User: The target is the E3 ubiquitin-protein ligase ZNRF1 from Protostomia.

Target sequence: MAGVRWRVADRAGSYLCNGLKCPICSKLVLPDDIECHLVMCLTRPRISYNEDVLTEDKGECVICFEDLQQGDTIARLPCLCVYHKPCIDQWFDVNRSCPEHPID

Starting antibody Fv, numbered sequentially along each chain: VH: QVQLQQSGAEVMKPGASVKISCKGTGYSMTSGNIEWVKQRPGHGLERIGEISLRNGETNYNEKFRGKATFTADKSSKTAYMQLSSLTSEDSAVYYCARKKGLLTGRAYWGQGTSVTVSS VL: DVLMTQTPLSLPVSLGDQASISCRSSQSFSDLILKLVLEWYLQKPGQSPKLLIYKASDRASGVPDRFSGSGSGTDFTLKISRVEAEDLGVYYCFQDFGSSSTFGGGTKLEIK

A model of the two together, with the target as the first chain:
């Protein structure tokens, strides 16, 4: 636990001393709380999305770091982010929020 | 093929600063983070921290807070690490690395940059 | 911080032997959580580290199936079913907890 130098502002200022990054939602959480927090992250419902097929090339899928290309099967989330359908489905196995819009 | 190309070896005096670069090539994306890892001669790997090429967000392992400073240039896909107030303890090989995707480990590694601090 | 303790520090083997390397996390998380963050790396002499295993048991692209990872609780194991000369080097475990991410101390796999 040595060496965390952030200010401790766990309720008022959004900084946590000795925080661990949740591997699921990326929220900083105190070590004593992390296991309970992680269980709660895994039990939140999946975000519903609209499935579609791209009609033109887009940028990159931020889950796999590969291009979104015409003809790919995609998922469009309510936040309007787009991912390959297989990528977001795999992401939702271990995470319940949009990769770019975490609910922390 | 994805490559991380690091800047060349540096020989520095105590108290100086050095800046090491890590340039990504072989793909067009800026997603993901560049991680920095230290290895002193005859020692294991130590994680220093990481920086996002996308938005510049950083995290540092506490041991290196104040020693290492990360910056990035999104357009050139280049991450930088500056080491300040160099001492002999900073003599090491420094690696950059990145994941292949958010759900993988660090599949891509630079070739390493040797920093030697000598009086 | 999360401490990663590897054993043994040095593992002498004959080619063709099975090798087993252990990694223990100081963090007492559930199996599901520790498996999500546990990785294994090989560093051969004079080379950069190479990813072998992520999520405790998933082999990275191009890694032969003689490498397998497993684990439960805080204890994780990398096994090599038949050691080849190209497998010699130092093995590191790693837990990916953001600013608290750390490598284990390393296990040198070497010829008897």
């Amino acid at each position: 636990m040595a060496g965390v130098r952030w200010r401790v502002a766990d309720r008022a200022g959004s900084y946590l001393c000795n925080g661990l990054k949740c591997p699921i939602c990326s929220k900083l959480v105190l070590p004593d709380d992390i296991e309970c927090h992680l269980v709660m992250c895994l039990t939140r419902p999946r975000i519903s999305y609209n499935e579609d097929v791209l009609t033109e090339d887009k940028g990159e899928c931020v889950i796999c770091f590969e291009d979104l290309q015409q003809g790919d099967t995609i998922a469009r989330l309510p936040c309007l982010c787009v991912y390959h359908k297989p990528c977001i489905d795999q992401w939702f196995d271990v995470n319940r929020s949009c990769p770019e819009h975490p609910i922390d | 093929q994805v490559q991380l190309q690091q800047s060349g070896a540096e020989v520095m005096k105590p108290g100086a600063s050095v800046k090491i670069s890590c340039k990504g090539t072989g793909y067009s994306m800026t997603s993901g983070n560049i991680e920095w890892v230290k290895q002193r001669p005859g020692h294991g790997l130590e994680r220093i921290g990481e920086i996002s090429l996308r938005n510049g967000e950083t995290n540092y392992n506490e041991k290196f807070r104040g020693k290492a400073t990360f910056t990035a240039d999104k357009s050139s896909k280049t991450a930088y690490m500056q080491l300040s107030s160099l001492t002999s303890e900073d003599s090491a090989v420094y690696y950059c690395a990145r994941k292949k995707g958010l759900l993988t480990g660090r599949a891509y590694w630079g070739q390493g940059t040797s920093v030697t601090v000598s009086s | 911080d999360v401490l990663m303790t590897q054993t043994p520090l040095s593992l002498p083997v004959s080619l063709g032997d099975q090798a087993s390397i252990s990694c223990r996390s100081s963090q007492s998380f559930s199996d599901l959580i520790l498996k999500l963050v546990l990785e294994w790396y090989l560093q051969k002499p004079g080379q950069s580290p190479k990813l072998l295993i992520y999520k405790a048991s998933d082999r990275a692209s191009g890694v032969p199936d003689r490498f397998s990872g497993s684990g439960s609780g805080t204890d994780f194991t990398l096994k090599i079913s038949r050691v080849e000369a190209e497998d010699l080097g130092v093995y590191y475990c790693f837990q990916d907890f953001g600013s608290s991410s750390t490598f284990g101390g390393g296990t040198k796999l070497e010829i008897k």

Expert: All structures and binding changes here are a computational model's predictions, not observations.

User: With H: and L: marking the antibody's heavy and light chains and target residues unprefixed, what do L:Leu34 to Ile and L:Val37 to Leu do? Both are in CDR-L1, where L:Leu34 has no steady contact and L:Val37 grazes Pro23.

Expert: Computed binding goes up sharply, and this design becomes the baseline. Neither new residue holds a contact. Nearby, L:Phe29 gains Leu38, L:Ile33 trades Glu35 for Leu42, and L:Leu36 loses Ile24. The pair may reshape the loop to suit the target's helical leucines, though neither mutation can be credited alone.

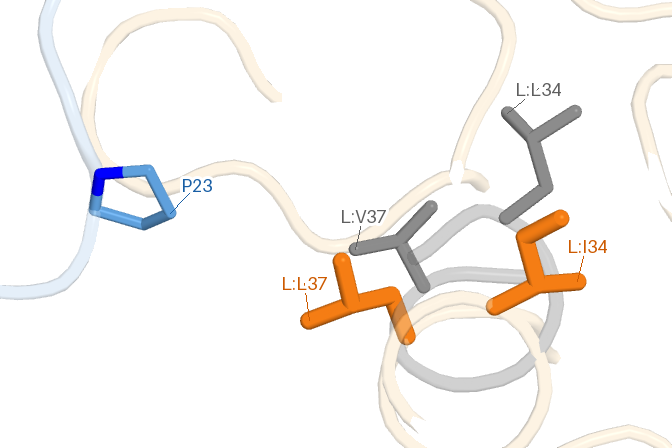
L:Leu34 to Ile and L:Val37 to Leu near Pro23, with old side chains gray, new ones orange and target residues blue. In every panel, a dashed line is a polar contact in that particular model; the text follows the consensus of the predictions, so the two can differ.

User: What about H:Lys100 to Tyr with L:Phe29 to His? The CDR-H3 lysine brushes Cys64 and Phe65, and the phenylalanine rests on Leu38.

Expert: Predicted binding is much weaker, and the model cannot place the antibody reliably. Histidine may be too polar for Leu38, or tyrosine may crowd CDR-H3; the effects cannot be separated.

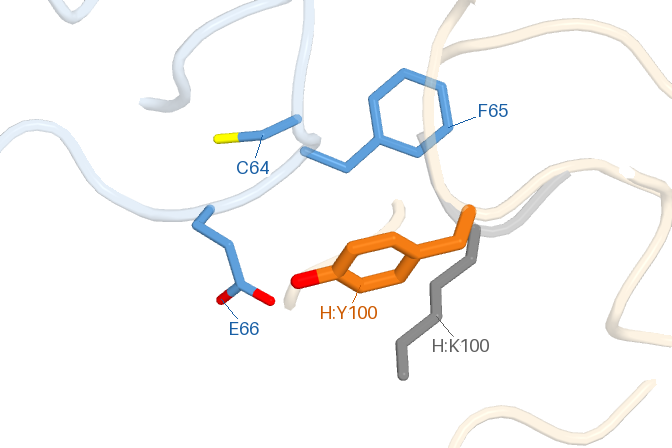
H:Lys100 to Tyr, overlaid on the baseline pose beside Cys64, Phe65 and Glu66.

User: In CDR-H1, H:Ser31 hydrogen-bonds to Glu60 and lies against Phe65. What happens with H:Ser31 to Gly?

Expert: The prediction hardly moves. Glycine only skims those residues, so the serine's hydrogen bond appears dispensable.

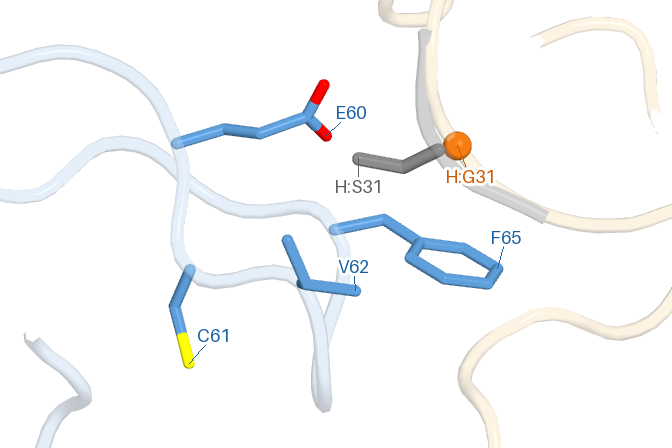
H:Ser31 to Gly near Glu60, Val62 and Phe65.

User: And H:Gly32 to Trp with H:Leu102 to Val? The glycine just reaches Phe65. The CDR-H3 leucine nestles among Val62, Ile63, Phe65 and Trp91, with a backbone-to-backbone hydrogen bond to Ile63.

Expert: This design comes out far behind in the prediction. The antibody sits differently: tryptophan meets Val62, Trp91 and Pro99, while valine moves to Ile24 and Asn95, its backbone hydrogen-bonding to the latter. Valine may be too short for the leucine's hydrophobic site, but the bulky tryptophan could also contribute.

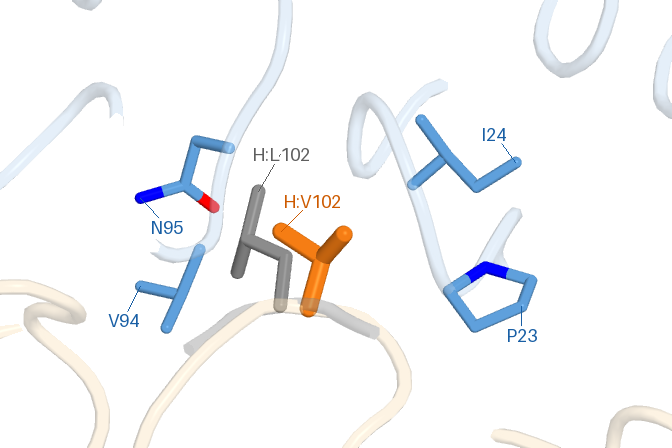
H:Leu102 to Val near Ile24, Val94 and Asn95, with the baseline overlaid on this design's pose.

User: In CDR-L3, how do L:Phe97 to Ser and L:Gly98 to Asn fare? The ring touches Leu20, Pro23, Ile34 and Leu38, while the glycine grazes Pro23.

Expert: They underperform in silico. Serine keeps only a faint touch on Pro23. Asparagine hydrogen-bonds to the backbone of Pro23 and Ile24, and both it and L:Phe29 lean on Pro23. These additions probably cannot replace an aromatic ring covering a hydrophobic patch.

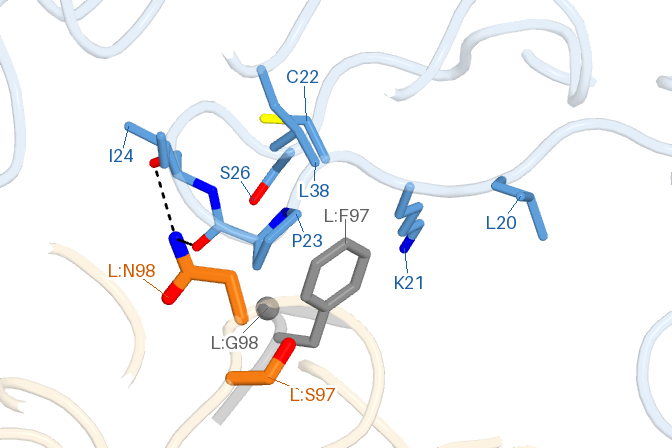
L:Phe97 to Ser and L:Gly98 to Asn near Leu20, Pro23, Ile24 and Leu38.

User: L:Ser28 in CDR-L1 lightly touches Glu35. Does L:Ser28 to Thr matter?

Expert: Computed binding is essentially unchanged. Threonine keeps the hydroxyl and the same light touch, and framework residue L:Val2 picks up Leu20 without evident benefit.

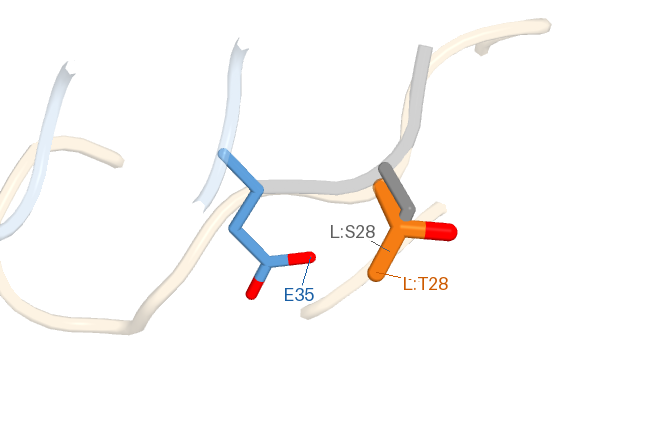
L:Ser28 to Thr beside Glu35.

User: What does H:Ser31 to Tyr do, in place of the serine's contacts with Glu60 and Phe65?

Expert: It comes out level in the prediction. The ring spreads over Glu60, Val62 and Phe65 but lacks the hydrogen bond. As glycine is also tolerated, size seems unimportant here.

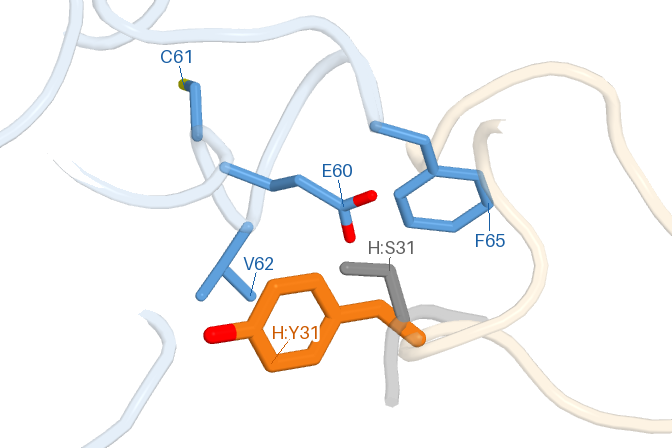
H:Ser31 to Tyr near Glu60, Val62 and Phe65.

User: How about L:Ile33 to Lys with L:Leu36 to Asn? The isoleucine sits on Leu38 and Leu42, and the leucine on Val94.

Expert: There is no clear predicted gain or loss. Lysine just reaches Asp93, and asparagine has no steady partner. The pose shifts, bringing L:Leu32 onto Leu38 and Val39, and L:Ile34 onto Leu42. These hydrophobic neighbors probably compensate.

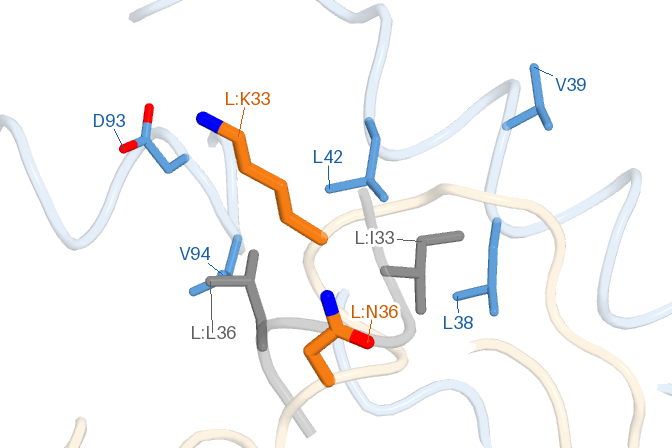
L:Ile33 to Lys and L:Leu36 to Asn near Leu38, Leu42, Asp93 and Val94.

User: H:Leu103 in CDR-H3 fits against Ile63, Gln90 and Trp91, and L:Leu36 against Val94. What follows from H:Leu103 to Tyr with L:Leu36 to Phe?

Expert: Computed binding goes down steeply, leaving no trustworthy pose. Both leucines face the same target helix, where the larger, rigid rings may not fit. Either mutation could be responsible.

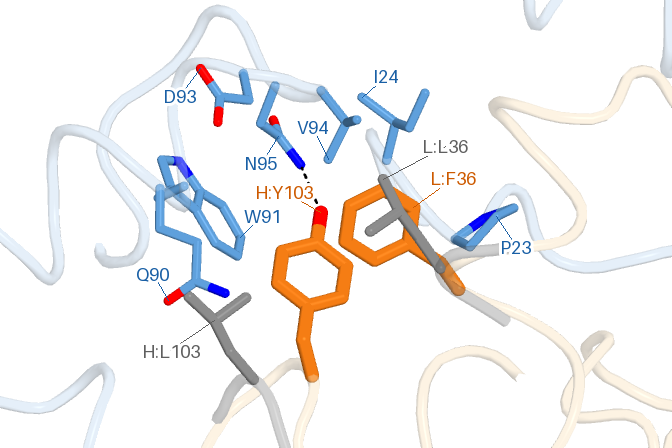
H:Leu103 to Tyr and L:Leu36 to Phe near Gln90, Trp91 and Val94.

User: And H:Ser31 to Ile, at the serine touching Glu60 and Phe65?

Expert: Predicted binding stays about the same. Isoleucine rests against both without the hydrogen bond. Small, aromatic and branched residues all behave alike, suggesting a forgiving edge of the interface.

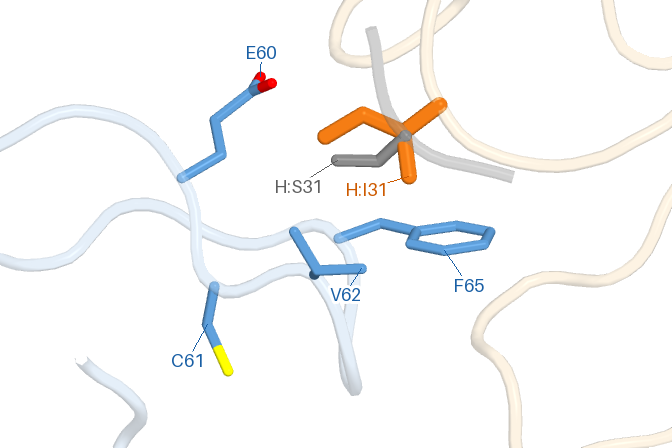
H:Ser31 to Ile near Glu60, Val62 and Phe65.

User: What about H:Leu103 to Thr with L:Leu36 to Tyr, replacing the leucines on Ile63, Gln90, Trp91 and Val94?

Expert: The result is a large predicted loss, again without a dependable pose. H:Leu103 may need its particular shape, since neither a larger nor a smaller replacement holds up. However, both designs also put a ring at L:36, so crowding there is equally plausible.

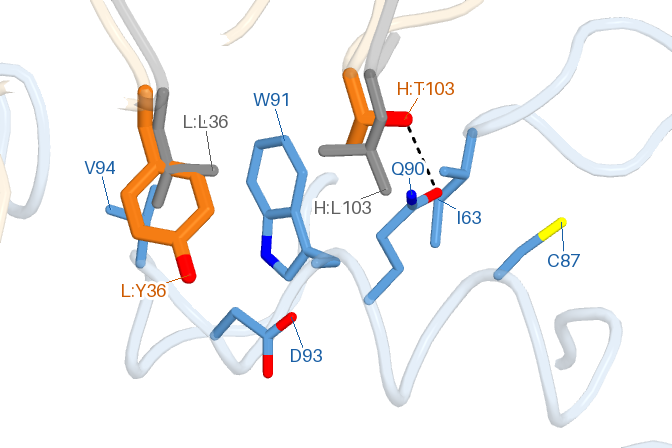
H:Leu103 to Thr and L:Leu36 to Tyr near Ile63, Gln90, Trp91 and Val94.

User: The backbone of L:Ser30, in CDR-L1, hydrogen-bonds to Glu35. What does L:Ser30 to Gly do?

Expert: It outperforms in silico and becomes the baseline. Glycine only brushes Glu35, but L:Gln27 gains a hydrogen bond to the Pro31 backbone, and H:Met29 reaches Phe65. Glycine's small size and backbone freedom may let the loop settle better against the helix.

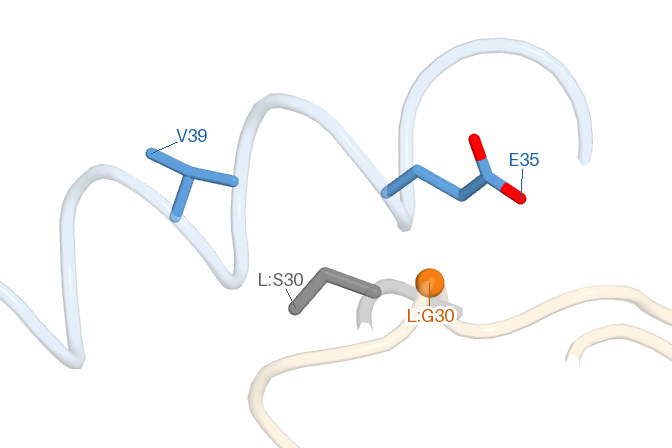
L:Ser30 to Gly near Glu35 and Val39.

User: H:Asn55 in CDR-H2 has no steady contact. What happens with H:Asn55 to Tyr?

Expert: The prediction is about even with the baseline. Tyrosine hydrogen-bonds to Glu100, and H:Arg98 replaces H:Met29 on Phe65. The new bond may be too exposed to water to add much.

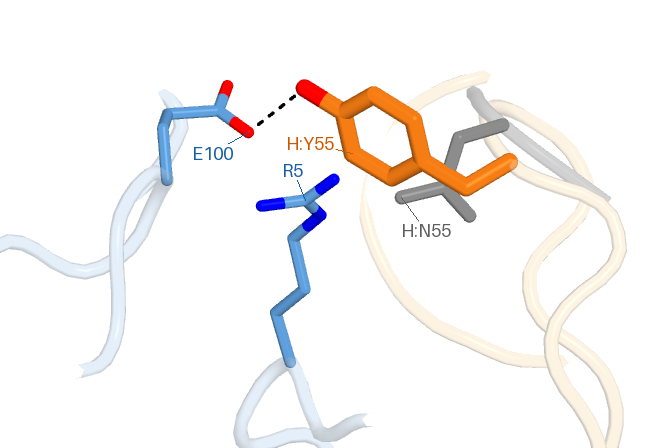
H:Asn55 to Tyr near Arg5 and Glu100.

User: L:Ile33 now lies against Leu42. How does L:Ile33 to Met fare?

Expert: Predicted binding is stronger, so this mutation joins the baseline. Methionine itself has no steady contact, but L:Leu32 gains Leu38 and Val94, while H:Arg98 takes over Phe65 from H:Met29. The benefit looks indirect, perhaps because an unbranched neighbor lets L:Leu32 reach across the target's helices.

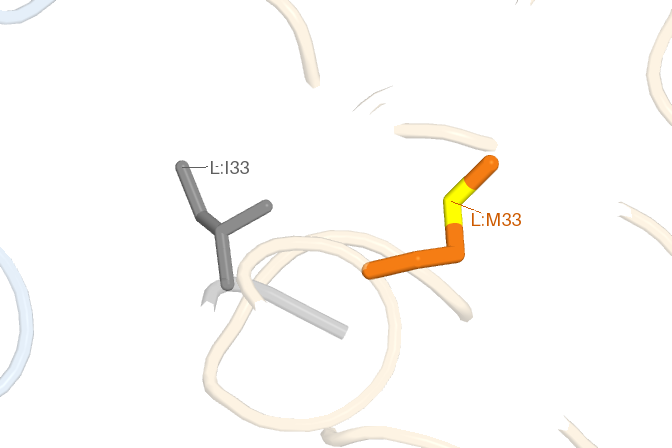
L:Ile33 to Met, with the preceding baseline overlaid on this design's pose and no target residue close enough to draw.

User: And L:Gly30 to Leu, where the glycine skims Glu35?

Expert: Computed binding goes down. Leucine hardly reaches Leu38, and the pose shifts. L:Phe29 gains Glu35 and L:Met33 gains Leu42, but L:Gln27 loses Leu20 and Pro31, hydrogen bond included. With glycine ahead of both serine and leucine, the loop seems to prefer no side chain here.

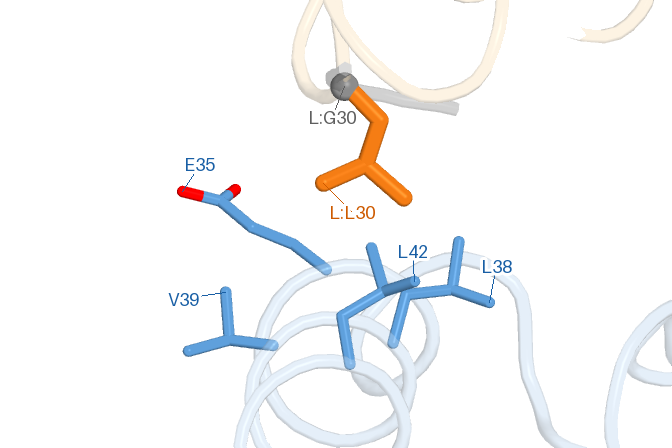
L:Gly30 to Leu near Glu35, Leu38, Val39 and Leu42.

User: What does H:Leu102 to Thr do alone? The leucine still contacts Val62, Ile63, Phe65 and Trp91, with its backbone bonded to Ile63.

Expert: It underperforms badly in silico. In a different pose, threonine touches Ile24 and hydrogen-bonds to Asn95 and the Val94 backbone. The valine design moves similarly, suggesting that short side chains branching near the backbone cannot fill the leucine's site. Here the loss belongs to this position alone.

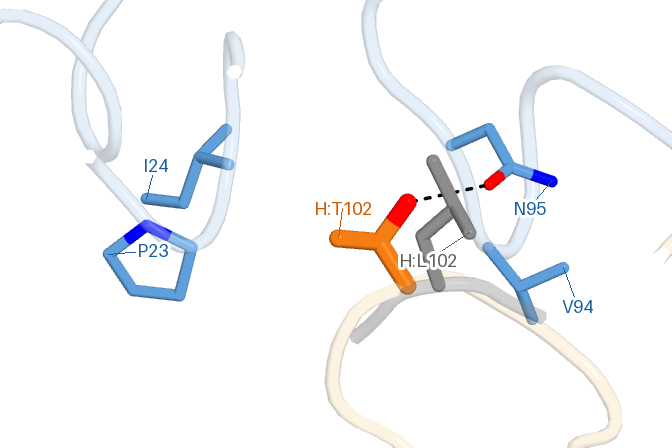
H:Leu102 to Thr near Ile24, Val94 and Asn95, with the baseline overlaid on this design's pose.

User: H:Gly32 in CDR-H1 grazes Phe65. What about H:Gly32 to Leu?

Expert: Computed binding holds steady. Leucine and H:Met29 settle on Phe65, while H:Ser31 loses both Phe65 and its bond to Glu60. This looks like an even trade, and it shows that the model allows some bulk here.

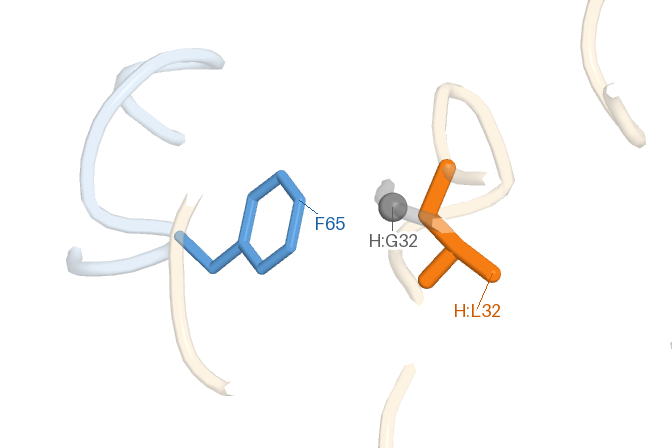
H:Gly32 to Leu beside Phe65.

User: How do L:Gln27 to Met and L:Phe29 to Met fare? The glutamine touches Leu20, Pro31 and Ile34 and hydrogen-bonds to the Pro31 backbone. The phenylalanine covers Ile34 and Leu38.

Expert: The pair comes out behind in the prediction. L:Met27 keeps Leu20 and Ile34 but loses Pro31, and L:Met29 only brushes Glu35 and Leu38. Although L:Met33 gains Leu38, L:Leu32 loses Leu38 and Val94, and L:Phe97 loses Cys22. Removing the amide, the ring or both probably loosens the light chain's fit.

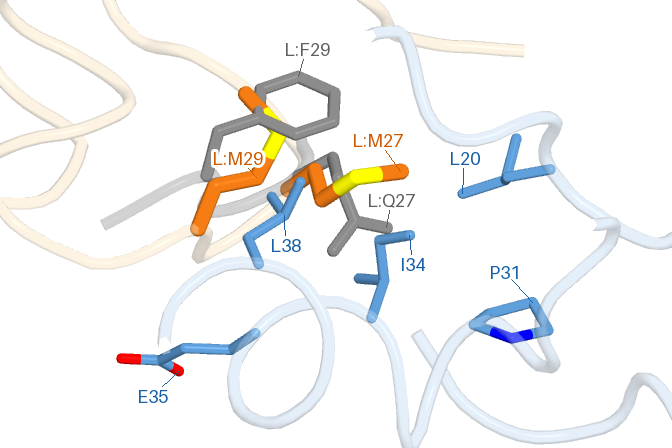
L:Gln27 to Met and L:Phe29 to Met near Leu20, Pro31, Ile34 and Leu38.

User: Which design is best overall, and what does this target want?

Expert: The best carries L:Ser30 to Gly, L:Ile33 to Met, L:Leu34 to Ile and L:Val37 to Leu, all in CDR-L1. Its predicted binding is far stronger than the starting design's, and its modelled interface is confident.

Final sequence: VH: QVQLQQSGAEVMKPGASVKISCKGTGYSMTSGNIEWVKQRPGHGLERIGEISLRNGETNYNEKFRGKATFTADKSSKTAYMQLSSLTSEDSAVYYCARKKGLLTGRAYWGQGTSVTVSS VL: DVLMTQTPLSLPVSLGDQASISCRSSQSFGDLMIKLLLEWYLQKPGQSPKLLIYKASDRASGVPDRFSGSGSGTDFTLKISRVEAEDLGVYYCFQDFGSSSTFGGGTKLEIK

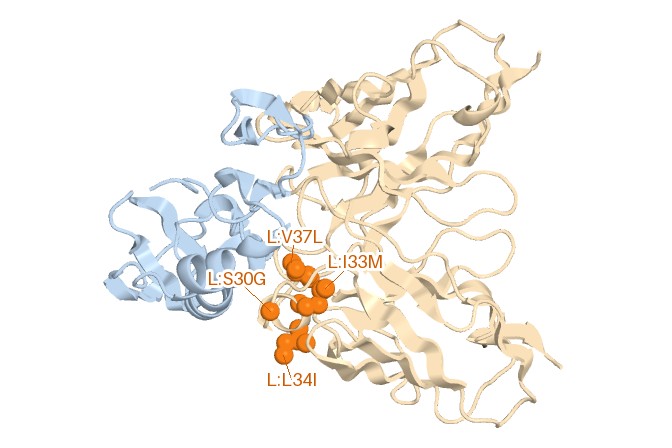
The final complex, with the target pale blue, the antibody pale orange and side chains that differ from the start as orange spheres.

The predictions favor hydrophobic coverage of two target surfaces. Around Val62, Ile63, Phe65 and Trp91, they favor leucine at H:102, with its backbone bond to Ile63. Leucine beside it at H:103 also looks worth keeping, though it is only varied together with L:36. H:Arg98 rests on Phe65, and H:Arg54 forms a salt bridge with Glu100, a contact left untested.

Around Pro23, Ile34, Leu38, Leu42 and Val94, they favor phenylalanines at L:29 and L:97 and glutamine at L:27, on the evidence of paired mutations, with L:Leu32 spanning the helices. The gains appear to come from positioning these residues, through glycine at L:30, methionine at L:33 and the L:Ile34 and L:Leu37 pair, which make little contact themselves.

H:31 accepts varied side chains, and extra contacts from H:32 or H:55 bring no predicted gain. The predictions argue against short replacements at H:102, bulk at L:30, and trading the phenylalanines for polar or flexible residues, and they suggest caution with aromatic rings at L:36.